Client: The site on this cupin domain-containing protein from Microbispora rosea is mostly strands, with acidic side chains mixed among valines and threonines. How does an antibody Fv meet both kinds of chemistry?

Target: MALDVAACADIIHAVGVWQHGPGVSTDTEADEVFVVLRGSATIEVENGPVLDVGPGDVVLMPGGARTVWTVHETLRKVYAVRP

Starting Fv: VH: DVQLQESGPSLVKPSQTLSLTCSVTGDSISIRIWSWIRKFPGNRLEYMGFVSASGTAHYNPSLKSRISITRDTSKNQYYLDLNSVTTEDTATYYCANGVGYYWGQGTLVTVSA VL: DIVLTQSPATLSVTPGNSVSLSCRASQSIDIGLHWYQQKSHESPRLLIKYASTRFSGIPSRFSGSGSGTDFTLSINSVETEDFGMYFCQQADGSIKTFGGGTKLEIK

This is the structural model for those sequences.
């Protein structure tokens, strides 16, 4: 679940909060940075790394990256998307 | 390359606590998710639980009152404690990373008087 | 809890022939299904992740298909080294349950 984003500077398109319960899902990522607030997940980036993430982790996602998320514990993140 | 190695006793008496160690090389346990799985006689696998990168553990409900998974990041090890064992806990115990890409070789633990 | 039912329990095959192994989930798990091989006296070996993606180093004669509740592992032209146990595992819940396994044996 993501909140509606407030307009920021010209370099930030959207800011929000996202939450996902345990499960496997696929995504095509926006060009974004996020900070994990709680929970845990494994993110597998197509042709890229396998990341285990948890509270306090800062992750930079290049736009267009295809990923598989395995959420192990309900994960909540704060994210910022670039235009 | 990540490698996992189980260690601990091969024989435990009923009503005692089964304690195992998984030693990890090639990666830091503080940034990964780590799990314990066991295989019973008759080829049934049971996922026992995991410890997250934050150190929080999550357990199979069938074991919840008896199981503890902890870690020591300074030794790059994580642990299984299973309390009040019975002969039904006889199994081969495996440590593995959270997604199951890398497994230890397994250690047989027999519970017998 | 998500229950995985594997069939058949035992599958006898002559090397060179092809086989399919079934795993059925009690509720939809989308693509959250992994396949493992376990030979005697060895640890489980990941073959297929996320229903259809072959793990690094796994021969192309292994392939996976399906989504939701019905999943299939196919082995094209079985080799003698392929005999052993095959397990499916769901990754959709916090606790990653396994199927009961299929034993692949020489006919």
């Amino acid at each position: 679940m993501a909140l509606d984003v407030a307009a920021c500077a010209d370099i930030i398109h959207a800011v929000g909060v996202w939450q996902h319960g345990p499960g496997v899902s696929t995504d095509t990522e926006a060009d974004e940075v996020f900070v994990v607030l709680r929970g845990s997940a494994t993110i597998e980036v197509e042709n890229g790394p396998v990341l285990d993430v948890g509270p306090g982790d800062v992750v930079l996602m290049p736009g267009g990256a295809r990923t598989v998320w395995t959420v192990h514990e309900t994960l909540r993140k704060v994210y910022a998307v670039r235009p | 390359d990540v490698q996992l190695q189980e260690s601990g006793p091969s024989l435990v008496k009923p009503s005692q606590t089964l304690s195992l160690t998984c030693s990890v090389t090639g990666d830091s346990i503080s940034i990964r998710i780590w799990s314990w799985i066991r295989k019973f006689p008759g080829n049934r696998l049971e996922y026992m639980g995991f410890v997250s990168a934050s150190g929080t553990a999550h357990y199979n409900p069938s074991l919840k009152s008896r199981i503890s998974i902890t870690r020591d990041t300074s030794k790059n090890q994580y642990y299984l404690d299973l309390n009040s064992v019975t002969t039904e806990d006889t199994a081969t115990y495996y440590c593995a990373n959270g997604v199951g890409y890398y497994w230890g070789q397994g250690t047989l633990v027999t519970v017998s008087a | 809890d998500i229950v995985l039912t594997q069939s058949p329990a035992t599958l006898s095959v002559t090397p060179g022939n092809s086989v399919s192994l079934s795993c059925r989930a009690s509720q939809s798990i989308d693509i959250g299904l992994h396949w493992y091989q376990q030979k005697s006296h060895e640890s489980p070996r990941l073959l297929i992740k996320y229903a259809s993606t072959r793990f690094s180093g796994i021969p192309s004669r292994f392939s996976g298909s399906g989504s939701g509740t019905d999943f299939t592992l196919s082995i094209n032209s079985v080799e003698t080294e392929d005999f052993g146990m095959y397990f499916c595992q769901q990754a959709d819940g916090s606790i990653k349950t396994f199927g009961g396994g299929t034993k692949l044996e020489i006919k």

Consultant: It has to cover greasy patches without stranding charged groups away from water. Every structure and outcome here is computed, and none is confirmed by experiment. Numbering runs sequentially along each chain, and residues without a chain label are the target's.

Client: Heavy-chain T56, in CDR-H2, grazes target E73. Should I expect T56I to leave binding intact, or change it?

Consultant: Expect a large change for the worse, with no reliable placement on the target. Losing a hydroxyl near an acid may matter, but so faint a contact explains little.

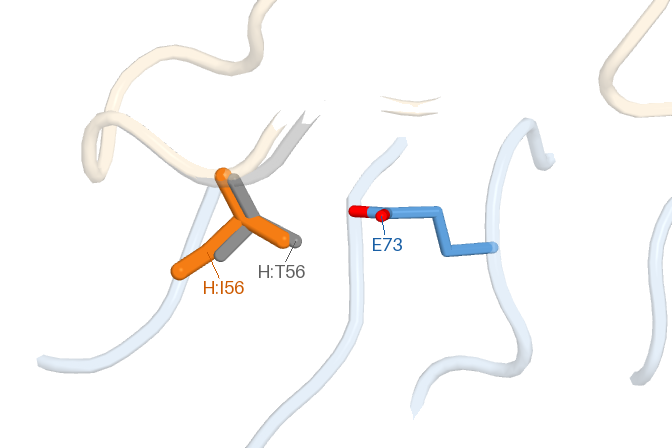
Heavy-chain T56I overlaid on the earlier pose near E73, with the old side chain gray, the new one orange and target residues blue. The close-ups each come from a single predicted structure, whose polar contacts are dashed; the text follows the consensus of the predictions, so the two can differ.

Client: Light-chain G32, in CDR-L1, brushes target V24. G32N: keep or toss?

Consultant: Toss; predicted binding is far worse, and the docking becomes uncertain. Perhaps this spot needs glycine's smallness or backbone freedom.

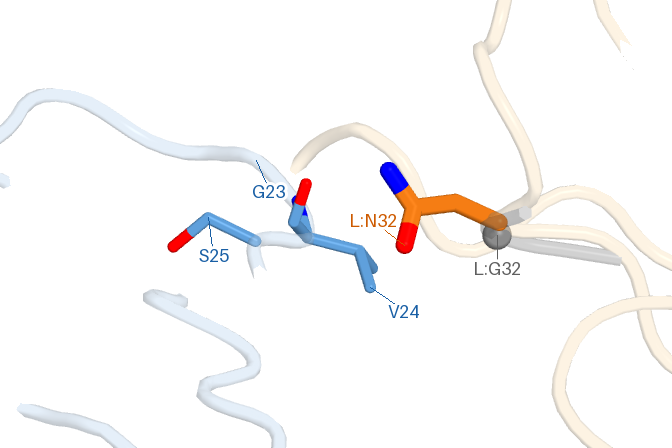
Light-chain G32N overlaid on the earlier pose beside G23, V24 and S25.

Client: Light-chain K49, in the framework, rests against target E44 and forms a salt bridge with it. Would K49P lose grip?

Consultant: Yes, the modelled grip loosens greatly, leaving no trustworthy pose. Proline removes the charge and may also distort the backbone.

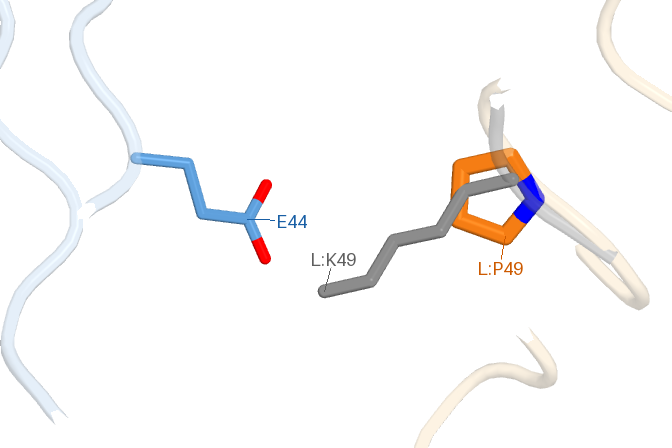
Light-chain K49P overlaid on the earlier pose near E44.

Client: Heavy-chain G98, in CDR-H3, has no lasting target contact. Is G98A likely to strengthen binding?

Consultant: Yes, likely, and it becomes the incumbent. Alanine just reaches target H72, while heavy-chain I33 stops packing there. The methyl may steady the loop, since the contacts alone hardly explain the gain.

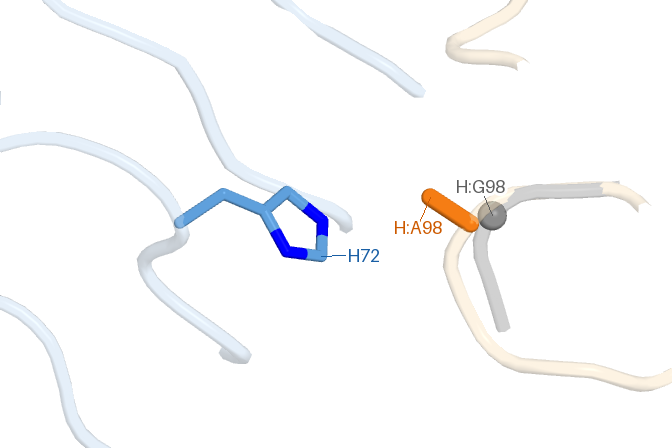
Heavy-chain G98A beside H72.

Client: Heavy-chain S54, in CDR-H2, lightly touches target P55. Estimate whether S54A improves, impairs or maintains binding.

Consultant: It likely maintains it, so the incumbent stays. Alanine settles against P55, and the hydroxyl seems dispensable.

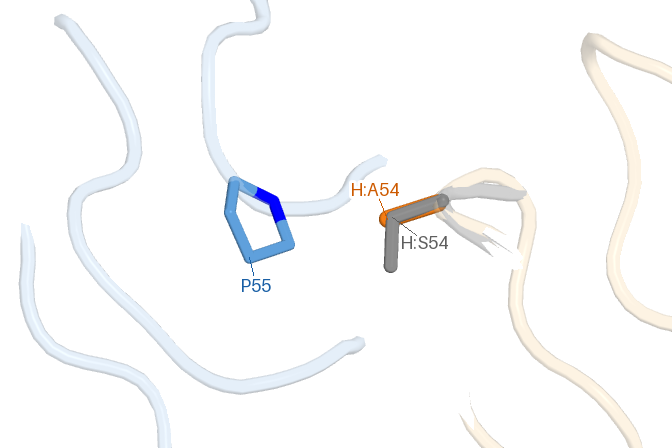
Heavy-chain S54A beside P55.

Client: Light-chain A91, in CDR-L3, skims target V24 and T70. Does A91L do anything to binding?

Consultant: Yes, it greatly strengthens predicted binding and joins the incumbent. Leucine presses on T70, and light-chain K96 gains packing with target H72. The longer hydrocarbon probably fills space that alanine leaves open.

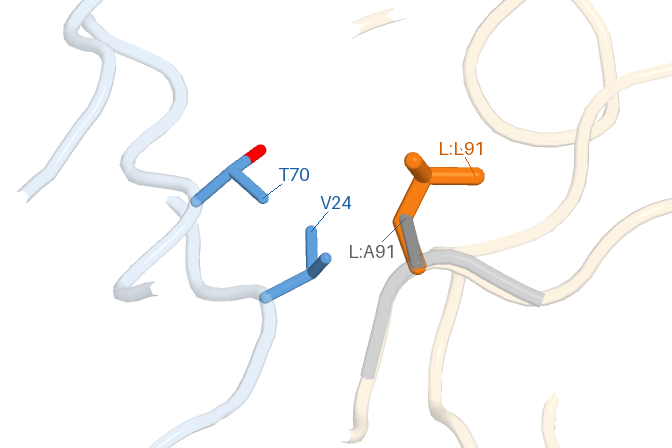
Light-chain A91L with V24 and T70.

Client: Light-chain D92, in the same loop, hydrogen-bonds backbone to backbone with target G23, and also to the backbone of V24. Should I expect D92Y to change binding?

Consultant: Expect it to stay intact; the incumbent stands. Tyrosine keeps the G23 bond and lies against G23 and V24, while light-chain I31 reaches target T26. That packing may offset the lost V24 bond.

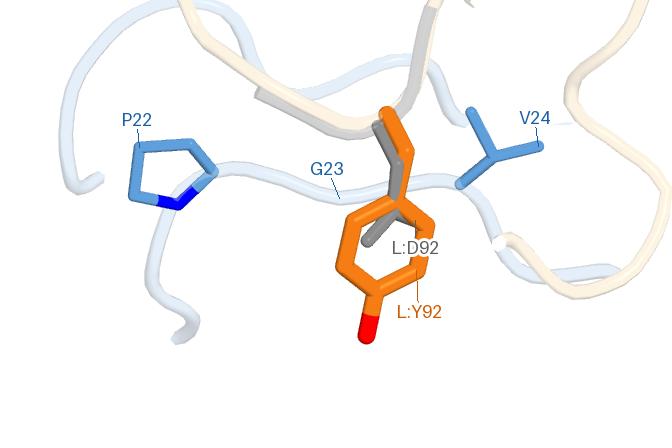
Light-chain D92Y with P22, G23 and V24.

Client: Light-chain L91 now sits against target T70. L91S: keep or toss?

Consultant: Toss; computed binding falls sharply. Serine only grazes G23, V24 and T70, and the pose shifts. Light-chain S94 loses its bond to target H72, light-chain K96 its packing there, and heavy-chain R32 its packing on D52. Nonpolar bulk at 91 seems to seat the wider interface.

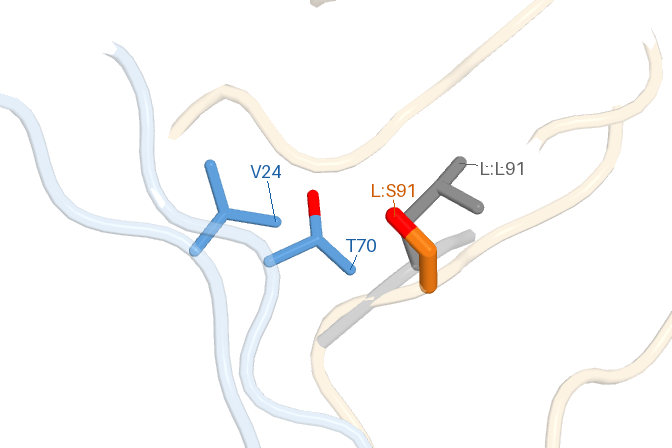
Light-chain L91S with V24 and T70.

Client: Heavy-chain I33, in CDR-H1, packs against target D52 and bonds to it through its backbone; light-chain G32 brushes V24. Would heavy-chain I33F + light-chain G32R lose grip?

Consultant: Yes, the predicted grip loosens drastically, with no dependable pose. Both swaps add bulk, so crowding is plausible, but the blame cannot be divided.

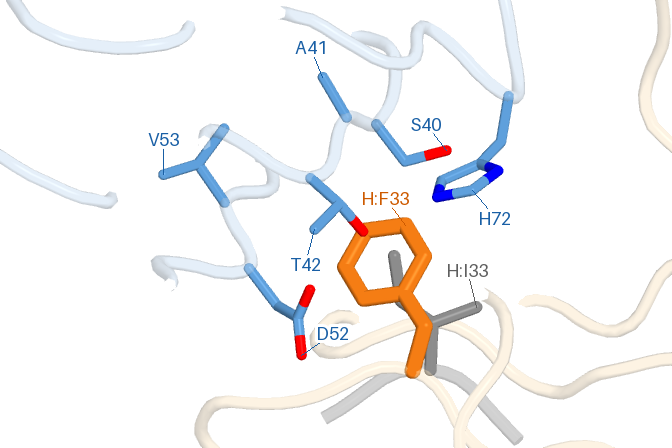
Heavy-chain I33F near S40, T42, D52 and H72.

Client: Heavy-chain Y101, in CDR-H3, hydrogen-bonds to and leans on target E44, while heavy-chain I33 holds D52. Is heavy-chain I33L + Y101S likely to strengthen binding?

Consultant: No, it probably weakens it. Leucine leaves D52 for S40 and H72, and serine makes no steady contact. Heavy-chain R32 trades its bond to the V50 backbone for a D52 salt bridge, heavy-chain S52 bonds to E73, and light-chain K49 packs against E44. Apparently these gains do not cover the losses.

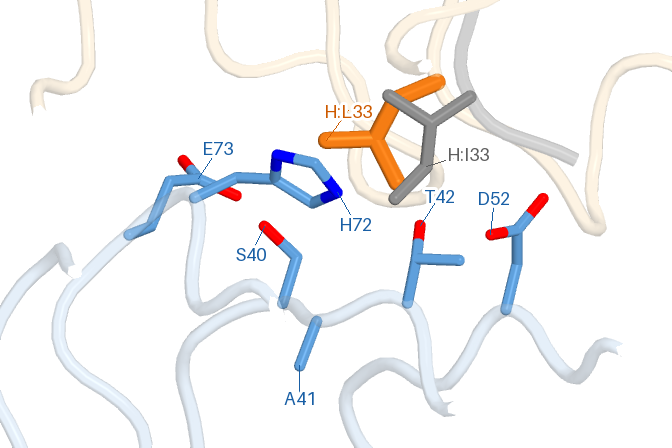
Heavy-chain I33L near S40, D52 and H72.

Client: Heavy-chain F50, in CDR-H2, lies against target H72 and E73. Estimate the effect of F50V.

Consultant: It likely impairs binding. Valine falls short of the target, and light-chain S94 and K96 both lose their H72 bonds, though S94 picks up P22. Heavy-chain R32 also comes off D52. The ring may support the polar contacts around H72.

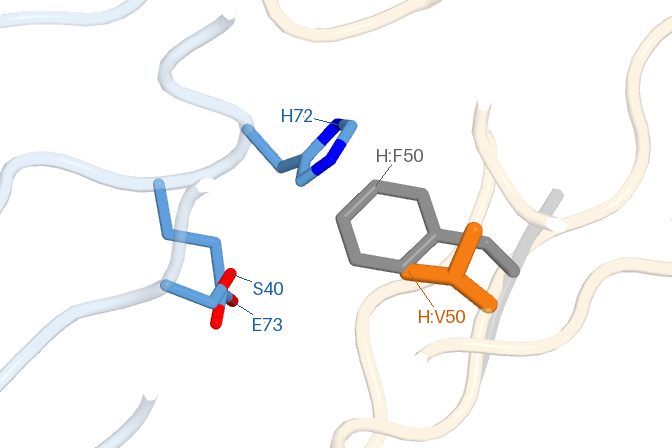
Heavy-chain F50V with S40, H72 and E73.

Client: Heavy-chain R32, in CDR-H1, bonds to the target's V50 backbone and touches D52. Light-chain Y50, in CDR-L2, covers V24 and V68 and bonds to T70. Does heavy-chain R32H + light-chain Y50R do anything?

Consultant: Yes, it weakens modelled binding. Histidine bonds to D52, and arginine keeps the valine contacts while forming a salt bridge with E44. But the V50 and T70 bonds vanish, as does light-chain D92's bond to V24. Those losses may outweigh the new pairings; either swap could be responsible.

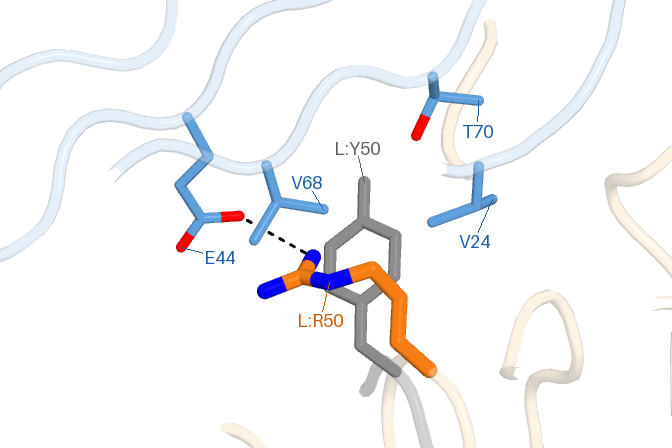
Light-chain Y50R with V24, E44, V68 and T70.

Client: Heavy-chain A98 grazes target T42 and H72, and light-chain K49 pairs with E44. Should I expect heavy-chain A98N + light-chain K49L to leave binding intact?

Consultant: No, expect it to be far worse, without a convincing pose. Leucine cannot form the salt bridge, and asparagine may crowd position 98, but the effects are inseparable.

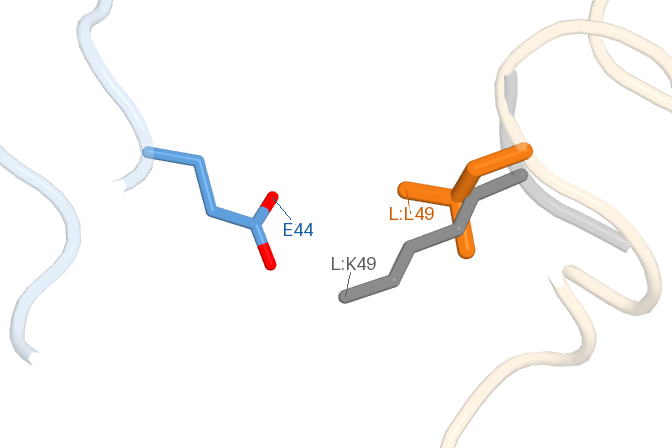
Light-chain K49L overlaid on the earlier pose near E44.

Client: Heavy-chain A53, in CDR-H2, has no steady contact, and heavy-chain V99, in CDR-H3, rests on target T42 and T70. A53T + V99I: keep or toss?

Consultant: Keep; predicted binding improves, making this the incumbent. Threonine reaches D52 and isoleucine retains both target threonines, though heavy-chain R32 and light-chain K96 lose packing on D52 and H72, respectively. Slightly larger side chains may fit more snugly, but neither earns the credit alone.

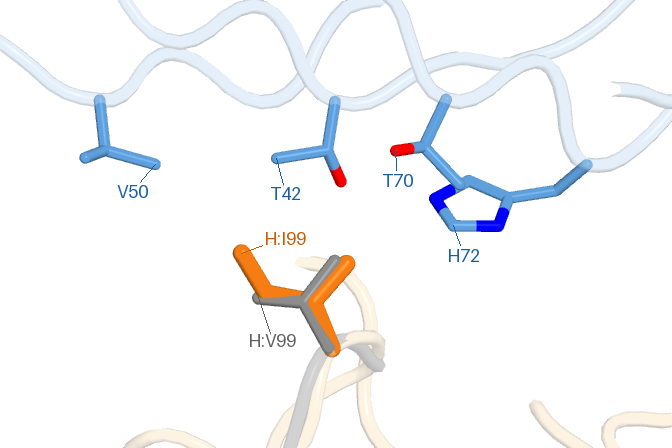
Heavy-chain V99I with T42, V50, T70 and H72.

Client: Light-chain S94, in CDR-L3, bonds to the target's H72 backbone, and light-chain K49 still pairs with E44. Would K49H + S94E lose grip?

Consultant: Yes, the computed grip loosens greatly. Neither new residue holds a contact. Histidine is shorter than lysine and mostly uncharged, and glutamate may suit an acidic surface poorly; either could be the cause.

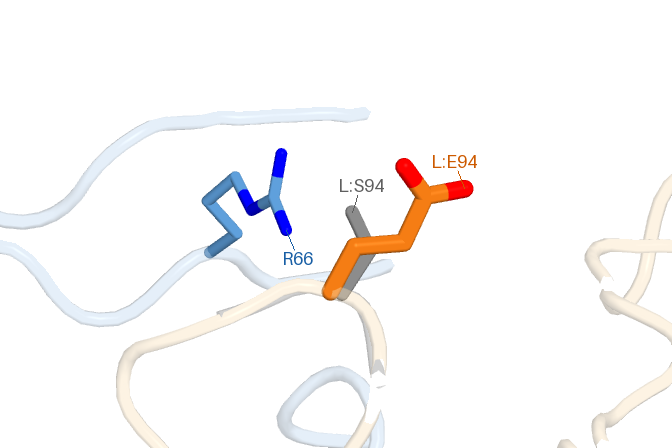
Light-chain S94E near R66, with the old binder overlaid on the new pose.

Client: Heavy-chain Y101 still bonds to and leans on target E44. Is Y101H likely to strengthen binding?

Consultant: No, probably neutral, so the incumbent remains. Histidine only skims E44 and V50, and light-chain D92 loses its V24 bond. However, light-chain Y50 now bonds to E44 and heavy-chain I99 packs there, which may compensate.

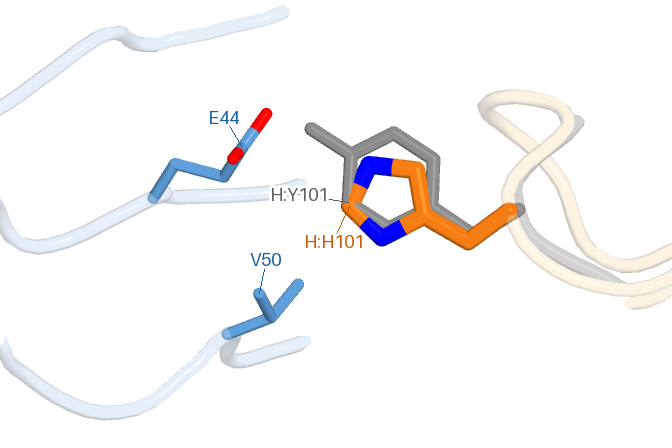
Heavy-chain Y101H with E44 and V50.

Client: With heavy-chain Y101 on target E44 and light-chain D92 bonded to G23 and V24, estimate the effect of heavy-chain Y101D + light-chain D92L.

Consultant: It likely impairs binding severely. Aspartate makes no steady contact, and leucine keeps only the G23 bond. Heavy-chain R32 lets go of V50 and heavy-chain I99 of T70, despite extra packing from light-chain L91 and K96. Repulsion from E44 is plausible, though no variant isolates it.

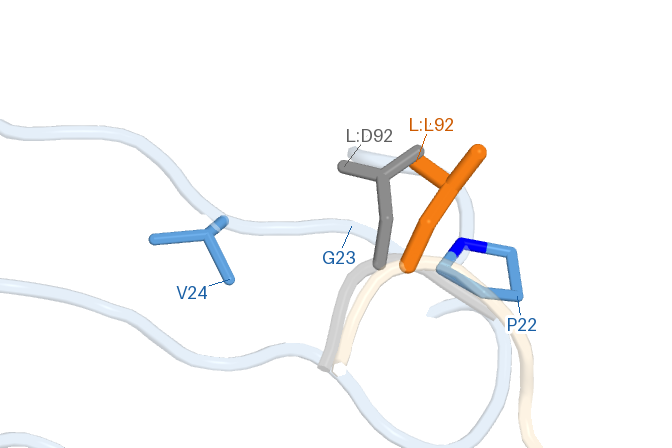
Light-chain D92L with P22, G23 and V24.

Client: Which design comes out best?

Consultant: The one carrying heavy-chain A53T + G98A + V99I and light-chain A91L. It has a confidently modelled interface and is predicted to bind far better than the start.

Final Fv: VH: DVQLQESGPSLVKPSQTLSLTCSVTGDSISIRIWSWIRKFPGNRLEYMGFVSTSGTAHYNPSLKSRISITRDTSKNQYYLDLNSVTTEDTATYYCANAIGYYWGQGTLVTVSA VL: DIVLTQSPATLSVTPGNSVSLSCRASQSIDIGLHWYQQKSHESPRLLIKYASTRFSGIPSRFSGSGSGTDFTLSINSVETEDFGMYFCQQLDGSIKTFGGGTKLEIK

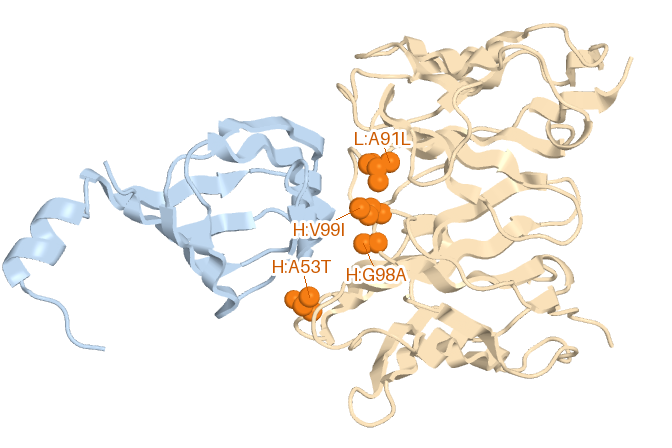
The final complex, with the target pale blue, the binder pale orange and the changed side chains as orange spheres.

Client: So what does this target want?

Consultant: The predictions favor nonpolar bulk over target T70 and T42, most clearly leucine at light-chain 91, alongside isoleucine at heavy-chain 99. They prefer alanine to glycine at heavy-chain 98, and phenylalanine to valine at heavy-chain 50, against H72 and E73.

Around that packing, they favor keeping light-chain K49 paired with E44, light-chain Y50 over V24, V68 and T70, and light-chain S94 and K96 bonded to H72. Heavy-chain I33 and T53 meet D52, and heavy-chain R32 holds the V50 backbone. Several of these preferences rest only on paired swaps. There is some latitude: heavy-chain 54 accepts alanine, heavy-chain 101 histidine, and light-chain 92 tyrosine, which keeps the backbone bond to G23.

They disfavor enlarging light-chain G32, putting isoleucine at heavy-chain 56, and shrinking light-chain 91 or heavy-chain 50. Less certainly, they warn against removing the charge at light-chain 49 or adding acids near this already acidic surface.